Interviewer: The target is the uncharacterized protein AF_0307 from Archaeoglobus fulgidus.

Target sequence: GSAVDYILEKNFGDRFVKKEFKLWPYYENIKEVIKWIENESDAVAFSSHTARLFDSTLLERRGIKIIPIIFVRHPIIRIHSAYHYERKQVDIFRPGPVIARNTDFKGYVEIRLAIPRQEFNVSNFHVFRLADMLHGEKNMKPLEKALIALKRLPFIGLVEEFEKSMTKLEETVREYFPEFKASVIRTNVQFSPDMPLEERLKIIKNEVGKDFYKKLMEINEEDMVLWEKVVDMYKEGF

Starting nanobody sequence: EVQLLESGGGEVQPGGSLRLSCAASGFTFSNYAISWYRQAPGKQREWVSTISSGGSTWYAESVKGRFTISRDNAKNTLYLQMSSLRAEDTAVYYCAKLSYRYGSSTWYDYWGQGTLVTVKP

Predicted starting complex, target first:
């Protein structure tokens, strides 16, 4: 998100670059992402919403160490926040913003589920993105791939524990950039405290109704497993 | 028992118009998003358009501006108004009910039998 982009820009300046890619097909996306990383020889930090995850050993054998910076968030909160963010965008080309501006939240979910290759935006998003690390493992279930990816990643952030996540990011990145600073960001989280997670979920449940909320939870149950795993990791102080 | 019955297909000249209907029964129609799909000979089934339970609409790029999806919840009926028809619109058109069931390879639990639209060359 923007907070991470801000941190990377402050630390790396014009050695921080951004680019977006076509999401499909997977192997064309990865080809373009790897090409981007190799061609930006002066850059050390890369940000993209559309770069898909791959096995970092593809570049490590070429002498390039990759540290993916990936965050997870409670899946229902993520979808609801994405809806509200996208409806504020003026983009007329990407389906997300256009759908969000023309629907209520329930309709946003329904339409994205209905459109081919859009369902991951509202169903098991984090599992979808992490499972890409093992994209070639056709006989392995997506959640299994995502849990293996989670174990292999040098860093995973938890939005609900943002300050702790920034501390962990600092520790991870300082192995390679000793002066890297992430923990000093006091984002404009508002001068009032954030609403508790359970209260936010109750508001969403009331907004869409009990029956739809149950369905929303059902289509995100793998993301719930993944999220709970990361929550436990942060409770244990990993 | 859930049923979706398509009608209104037929032969039409290029540039012509047709209106397809999908009569729904066996479920609370107004609570569900409903989609149109089509399948041309020798090709895979292709998404055409969706209307949400709240009436919001979305279209495949290939039909945007030419097709209009609508619903009449009082009559439990879904419509597809097709205009400026082209040869590539020739297909069997299906309506499909969105189910939201996880663990399936499809997000649709019920499909109609289809209605044939032929756009003459």

Designer: Every structure and binding outcome here comes from computation rather than experiment.

Interviewer: Does the binder mutation W58F, in CDR2, increase binding, decrease it or leave it unchanged?

Designer: It increases predicted binding and becomes the parent, the design that further mutations build on. Binder Trp58, numbered sequentially along the chain, lies against target Pro95, Val98, Ile99, Ile111 and Ile115. Phe58 keeps Ile99 and Ile111 and trades the rest for Asn102 and Thr103. Binder Tyr37 gains a hydrogen bond to the target's Ala114 backbone, so the smaller ring may let the binder settle differently.

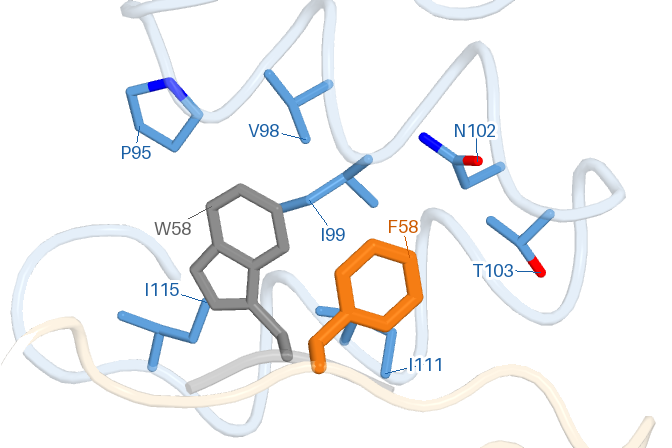
W58F beside target Pro95, Val98, Ile99, Asn102, Thr103, Ile111 and Ile115, with the old side chain gray, the new one orange and target residues blue. Dashes in these pictures mark polar contacts in a single prediction; the text follows the consensus of the predictions, so the two can differ.

Interviewer: What consequence does Y100Q, in CDR3, have for binding?

Designer: Essentially none is predicted, and the parent stays. Binder Tyr100 rests on target Phe212 and Lys215, whereas Gln100 hydrogen-bonds to the target's Leu113 backbone. The binder shifts, and its Ser99 and Arg101 form hydrogen bonds that may offset the lost aromatic packing.

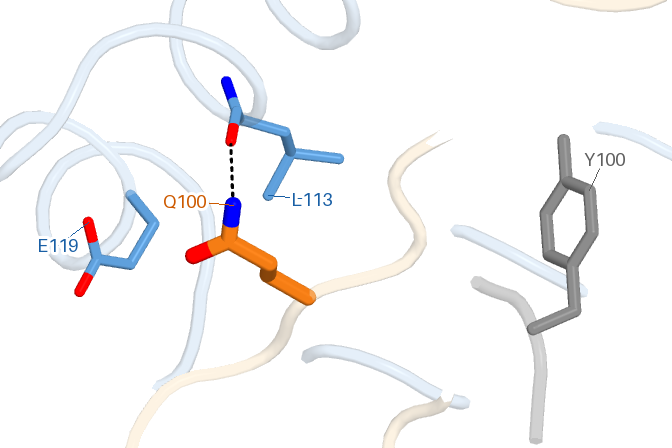
Y100Q near target Leu113 and Glu119, with the old binder superimposed on the new pose.

Interviewer: Can you tell me whether F58N, with L98V in CDR3, improves affinity?

Designer: Yes, predicted affinity improves slightly, and both mutations carry forward. Binder Asn58 keeps only target Ile111 from the ring's contacts, while binder Val98 still meets target Leu113. Binder Ser56 now leans on target Thr103. These contacts don't readily explain the gain, and neither mutation can take sole credit.

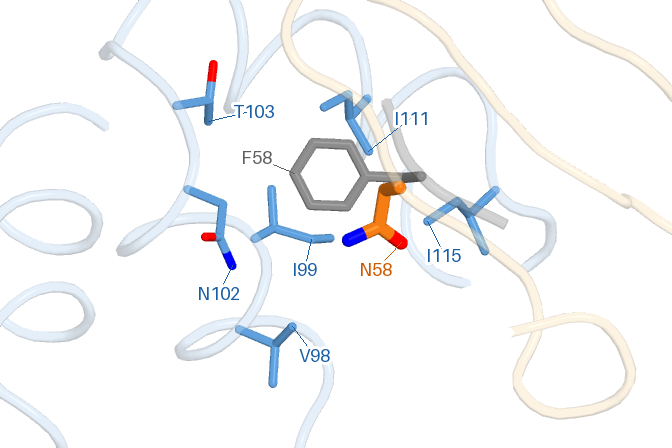
F58N beside target Val98, Ile99, Asn102, Thr103, Ile111 and Ile115.

Interviewer: Would ordering T50A, in CDR2, together with V98L give me a better binder?

Designer: Yes, it is predicted to be better, and it becomes the parent. Binder Ala50 only grazes target Ile111 and Ala114, which threonine packed against, and hydrogen bonds from binder Tyr37 and Ser56 are lost. However, the binder's restored Leu98 reaches target Glu110 as well as Leu113, and its Ser52 also meets Glu110. That packing may outweigh the losses, though the mutations' effects can't be separated.

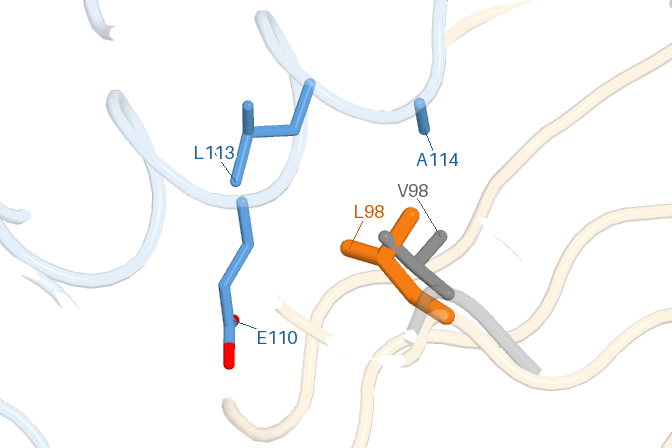
V98L beside target Glu110, Leu113 and Ala114.

Interviewer: In which direction does N58D shift affinity?

Designer: Neither; modelled affinity is about the same, so the parent keeps Asn58. The binder's asparagine touches target Ile111 and Ile115, while aspartate touches only Ile115. A negative charge on a side chain of similar size seems to be tolerated here.

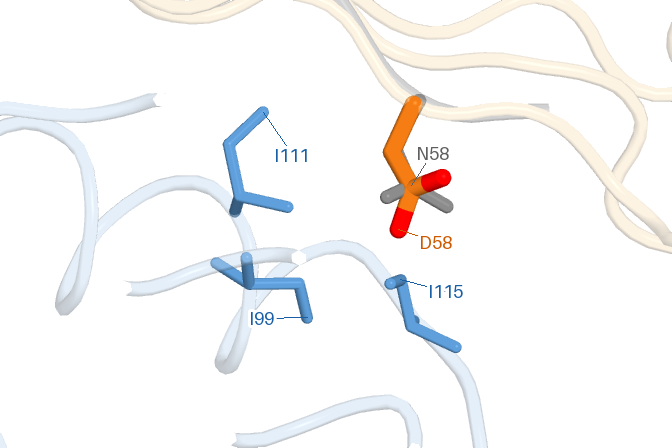
N58D beside target Ile99, Ile111 and Ile115.

Interviewer: How would you classify the effect of A50T combined with S105T, in CDR3?

Designer: Predicted binding decreases, and neither is kept. Binder Thr50 regains packing against target Ile111 and Ala114, and binder Thr105 reaches target Glu222, where serine had no lasting contact. Meanwhile, binder Ser52 and Leu98 lose target Glu110. This roughly reverses the earlier trade, suggesting that packing around Glu110 may be worth more than the added contacts.

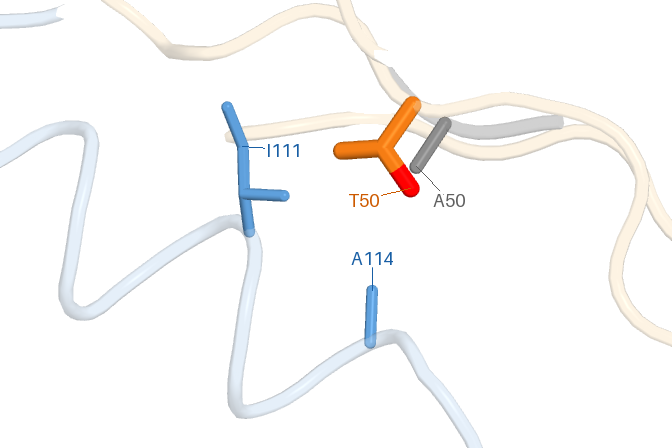
A50T beside target Ile111 and Ala114.

Interviewer: What does S35I, in CDR1, do to binding?

Designer: Computed binding becomes far weaker, and the parent stands. Both serine and isoleucine merely brush target Ala114. Elsewhere, binder Ser56 loses its hydrogen bond to the target's Asn102 backbone and binder Tyr100 leaves target Lys215, although binder Tyr102 gains hydrogen bonds. The bulkier side chain may disturb the binder's own packing, but its direct contacts don't explain so large a drop.

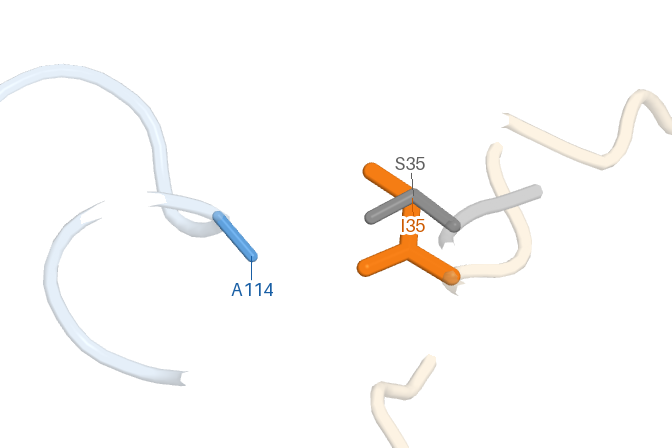
S35I near target Ala114.

Interviewer: Does A50T with S99E, in CDR3, improve affinity?

Designer: No, predicted affinity drops sharply, and the pair is discarded. In the parent, Ala50 sits lightly against target Ile111 and Ala114, and binder Ser99 has no consistent partner. The variant can't be placed reliably on the target, so there are no trustworthy new contacts. Other Thr50 designs do dock, which casts suspicion on the glutamate or the combination.

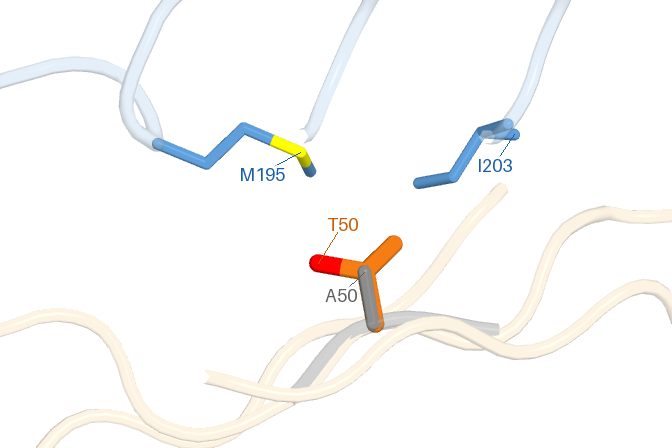
A50T with target Met195 and Ile203, the old binder superimposed on the new pose.

Interviewer: Would A50V alone give me a better binder?

Designer: Yes, a slightly better one by prediction, and it is the new parent. Binder Val50 packs against target Ile111 and Ala114, which alanine hardly reaches, and binder Ser56 recovers its hydrogen bond to target Thr103. Valine's branched, nonpolar side chain plausibly fills the space beside this hydrophobic stretch of helix.

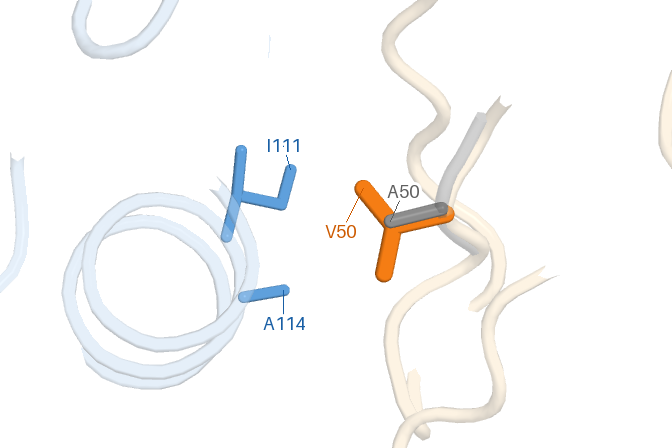
A50V beside target Ile111 and Ala114.

Interviewer: Which way does affinity move with V50A and N58Y?

Designer: Downward, in the prediction, so the parent is unchanged. Binder Tyr58 adds target Pro95, Val98 and Ile99 to asparagine's Ile111 and Ile115, but binder Ala50 draws back from target Ile111 and Ala114. Alanine alone is only slightly behind valine, so the ring's broader contact appears to bring no benefit.

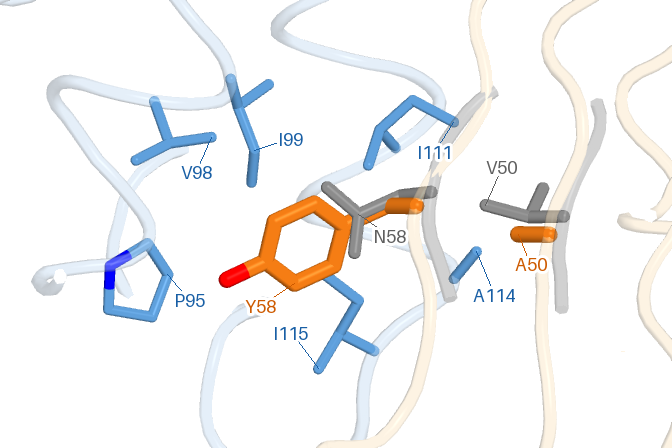
N58Y and V50A beside target Pro95, Val98, Ile99, Ile111, Ala114 and Ile115.

Interviewer: Is binding increased, decreased or unchanged by V50T with Y108F, in CDR3?

Designer: Modelled binding is greatly decreased, and both are dropped. Binder Thr50 keeps valine's partners. Binder Tyr108 packs against target Ala114 and hydrogen-bonds to its backbone, whereas Phe108, lacking the hydroxyl, makes no stable contact. Binder Tyr100 also loses its hydrogen bond to target Glu110. The Tyr108 hydroxyl may anchor the loop, though this trial doesn't isolate it.

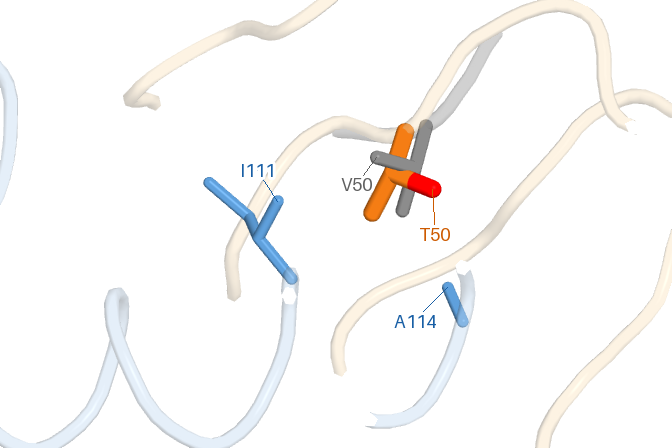
V50T beside target Ile111 and Ala114.

Interviewer: What follows for binding from V50T with N58I?

Designer: It is expected to weaken, so the parent stays. Binder Ile58 adds target Ile99 to asparagine's contacts, but binder Thr50 loses target Ile111, and binder Ser56 loses its hydrogen bond to target Thr103. A more hydrophobic residue at 58 apparently doesn't compensate.

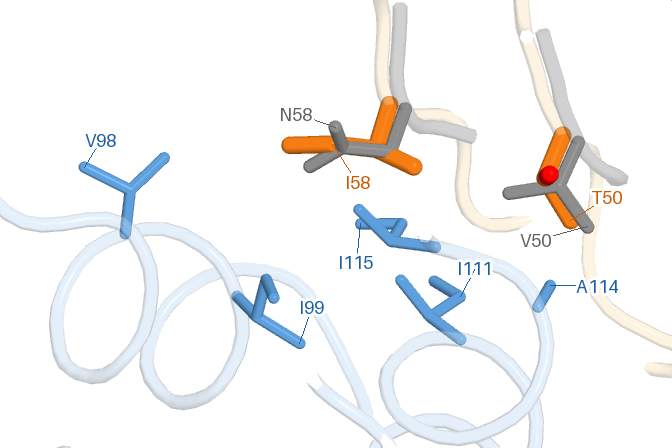
N58I and V50T beside target Val98, Ile99, Ile111, Ala114 and Ile115.

Interviewer: Can you say whether V50T with N58T improves affinity?

Designer: No, computed affinity falls, and neither carries forward. Binder Thr58 touches the same target isoleucines as asparagine, while binder Thr50 keeps only target Ala114. Binder Leu98 and Tyr108 stop packing against target Leu113 and Ala114, respectively. A looser hold on that helix may be the cause, despite new hydrogen bonds elsewhere.

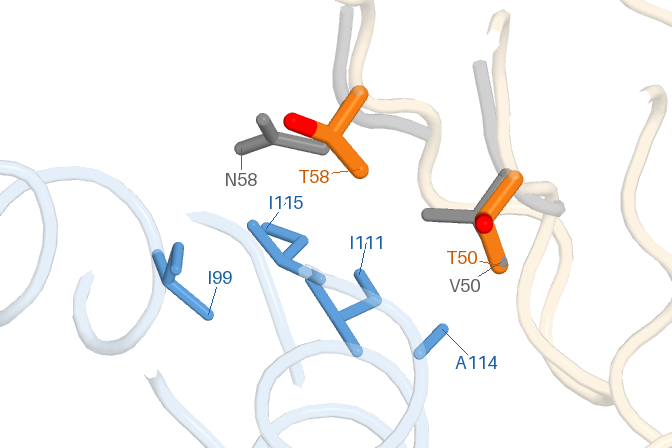
N58T and V50T beside target Ile99, Ile111, Ala114 and Ile115.

Interviewer: Would ordering V50T with W107F, in CDR3, get me a better binder?

Designer: Yes, it is predicted to be slightly better, and both mutations enter the parent. Binder Phe107 covers target Leu113, Glu119, Ser123 and Ile219, just as tryptophan does, and binder Thr50 retains target Ile111 and Ala114. Binder Tyr37 regains its bond to the target's Ala114 backbone and binder Tyr100 reaches target Ile219, while some other packing is lost. The smaller ring may let its neighbours settle, but it isn't tested alone.

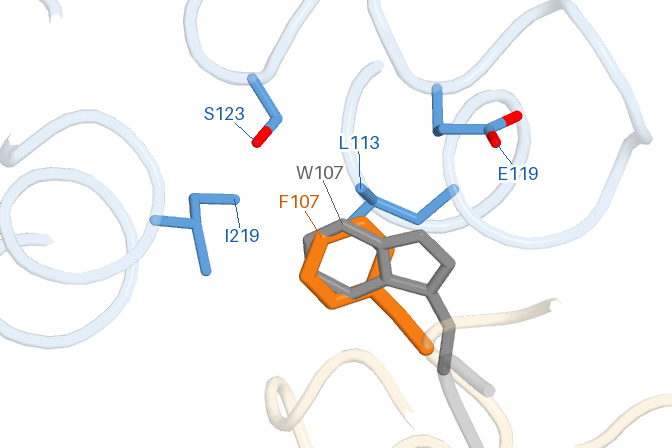
W107F beside target Leu113, Glu119, Ser123 and Ile219.

Interviewer: In which direction do S53N and N58F, both in CDR2, shift affinity?

Designer: Steeply downward in the prediction, so the parent is retained. Binder Ser53 hydrogen-bonds to target Glu110 through both backbone and side chain, and binder Asn58 touches target Ile111. The variant has no dependable binding arrangement. Since Phe58 is accommodated in an earlier parent, disruption at Ser53 is the likelier cause, though unproven.

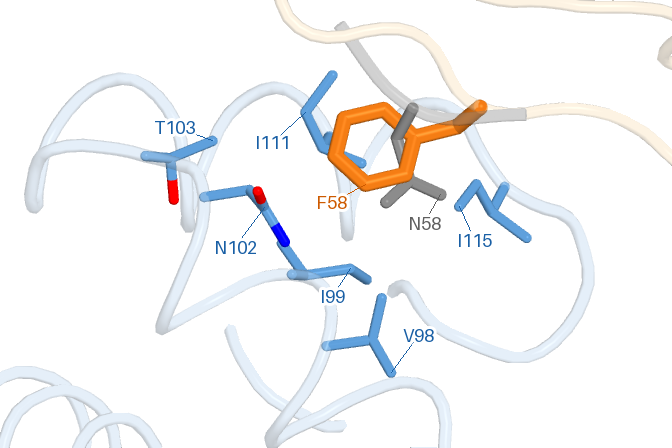
N58F with target Val98, Ile99, Asn102, Thr103, Ile111 and Ile115.

Interviewer: How do you classify the effect of Y108T on binding?

Designer: It is a large predicted decrease, and the binder keeps Tyr108. In this parent, the tyrosine hydrogen-bonds to the target's Glu110 backbone and lies against its Leu113 and Ala114. Threonine scarcely reaches Ala114, and binder Tyr102 also loses target Glu119. A hydroxyl on a short side chain seems unable to replace one held out by a ring.

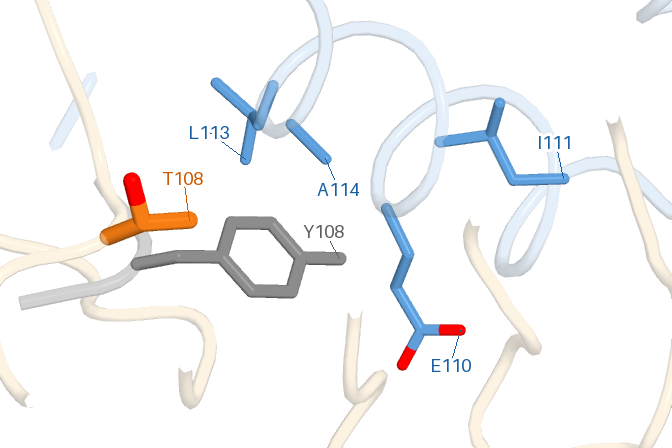
Y108T beside target Glu110, Ile111, Leu113 and Ala114.

Interviewer: What consequence do T50F and F107W have together?

Designer: Modelled binding becomes much weaker, and neither is adopted. In the parent, Thr50 fits against target Ile111 and Ala114, and binder Phe107 spans target Leu113, Glu119, Ser123 and Ile219. The variant's placement is too uncertain to assign contacts. Earlier parents carry Trp107, so crowding by a bulky ring at 50 is the more plausible explanation.

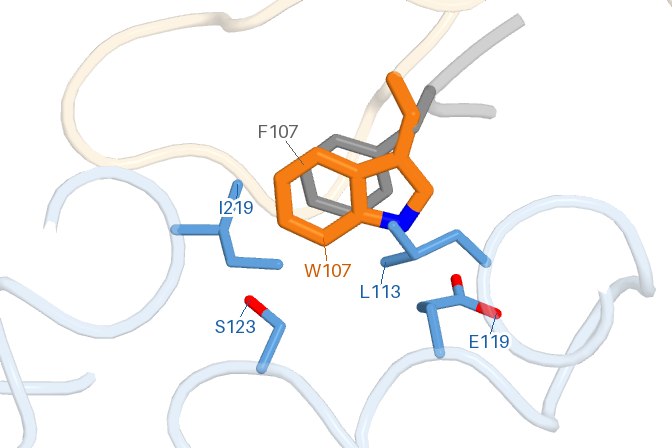
F107W with target Leu113, Glu119, Ser123 and Ile219.

Interviewer: Which design comes out best overall?

Designer: The parent formed by V50T with W107F. Its predicted binding is far better than the starting design's, and its interface is modelled with confidence. Because positions 50 and 98 return to their original residues, the net mutations are W58N and W107F.

Final sequence: EVQLLESGGGEVQPGGSLRLSCAASGFTFSNYAISWYRQAPGKQREWVSTISSGGSTNYAESVKGRFTISRDNAKNTLYLQMSSLRAEDTAVYYCAKLSYRYGSSTFYDYWGQGTLVTVKP

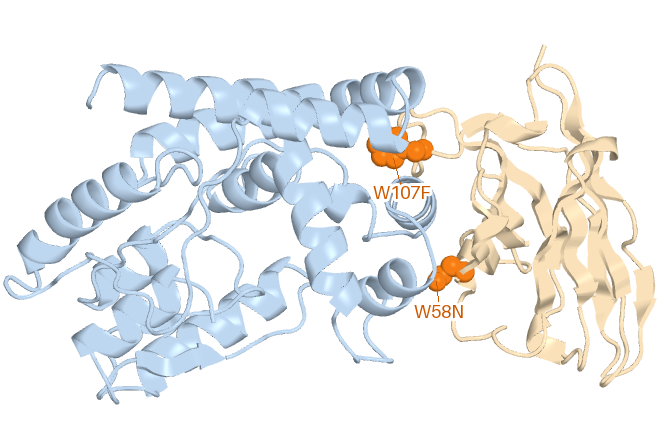
The whole final complex, with the target pale blue, the binder pale orange and the side chains changed by W58N and W107F as orange spheres.

Interviewer: What does this target want from a binder?

Designer: The predictions favor a close fit around the target helix bearing Glu110, Ile111, Leu113 and Ala114. On the binder, Ser53 hydrogen-bonds to that glutamate, Tyr37 and Tyr108 bond to the helix backbone, and Leu98 supplies aliphatic packing. Binder Phe107 and Tyr100 bridge from target Leu113 to Ile219, although glutamine at 100 is tolerated in an earlier parent.

They also favor a compact side chain at binder position 50, with valine slightly ahead of alanine and threonine dependent on the accompanying mutations. At 58, a small polar residue suffices. They argue against isoleucine at 35 and against replacing Tyr108. On the weaker evidence of paired mutations, they also disfavor phenylalanine at 50, asparagine at 53 and glutamate at 99.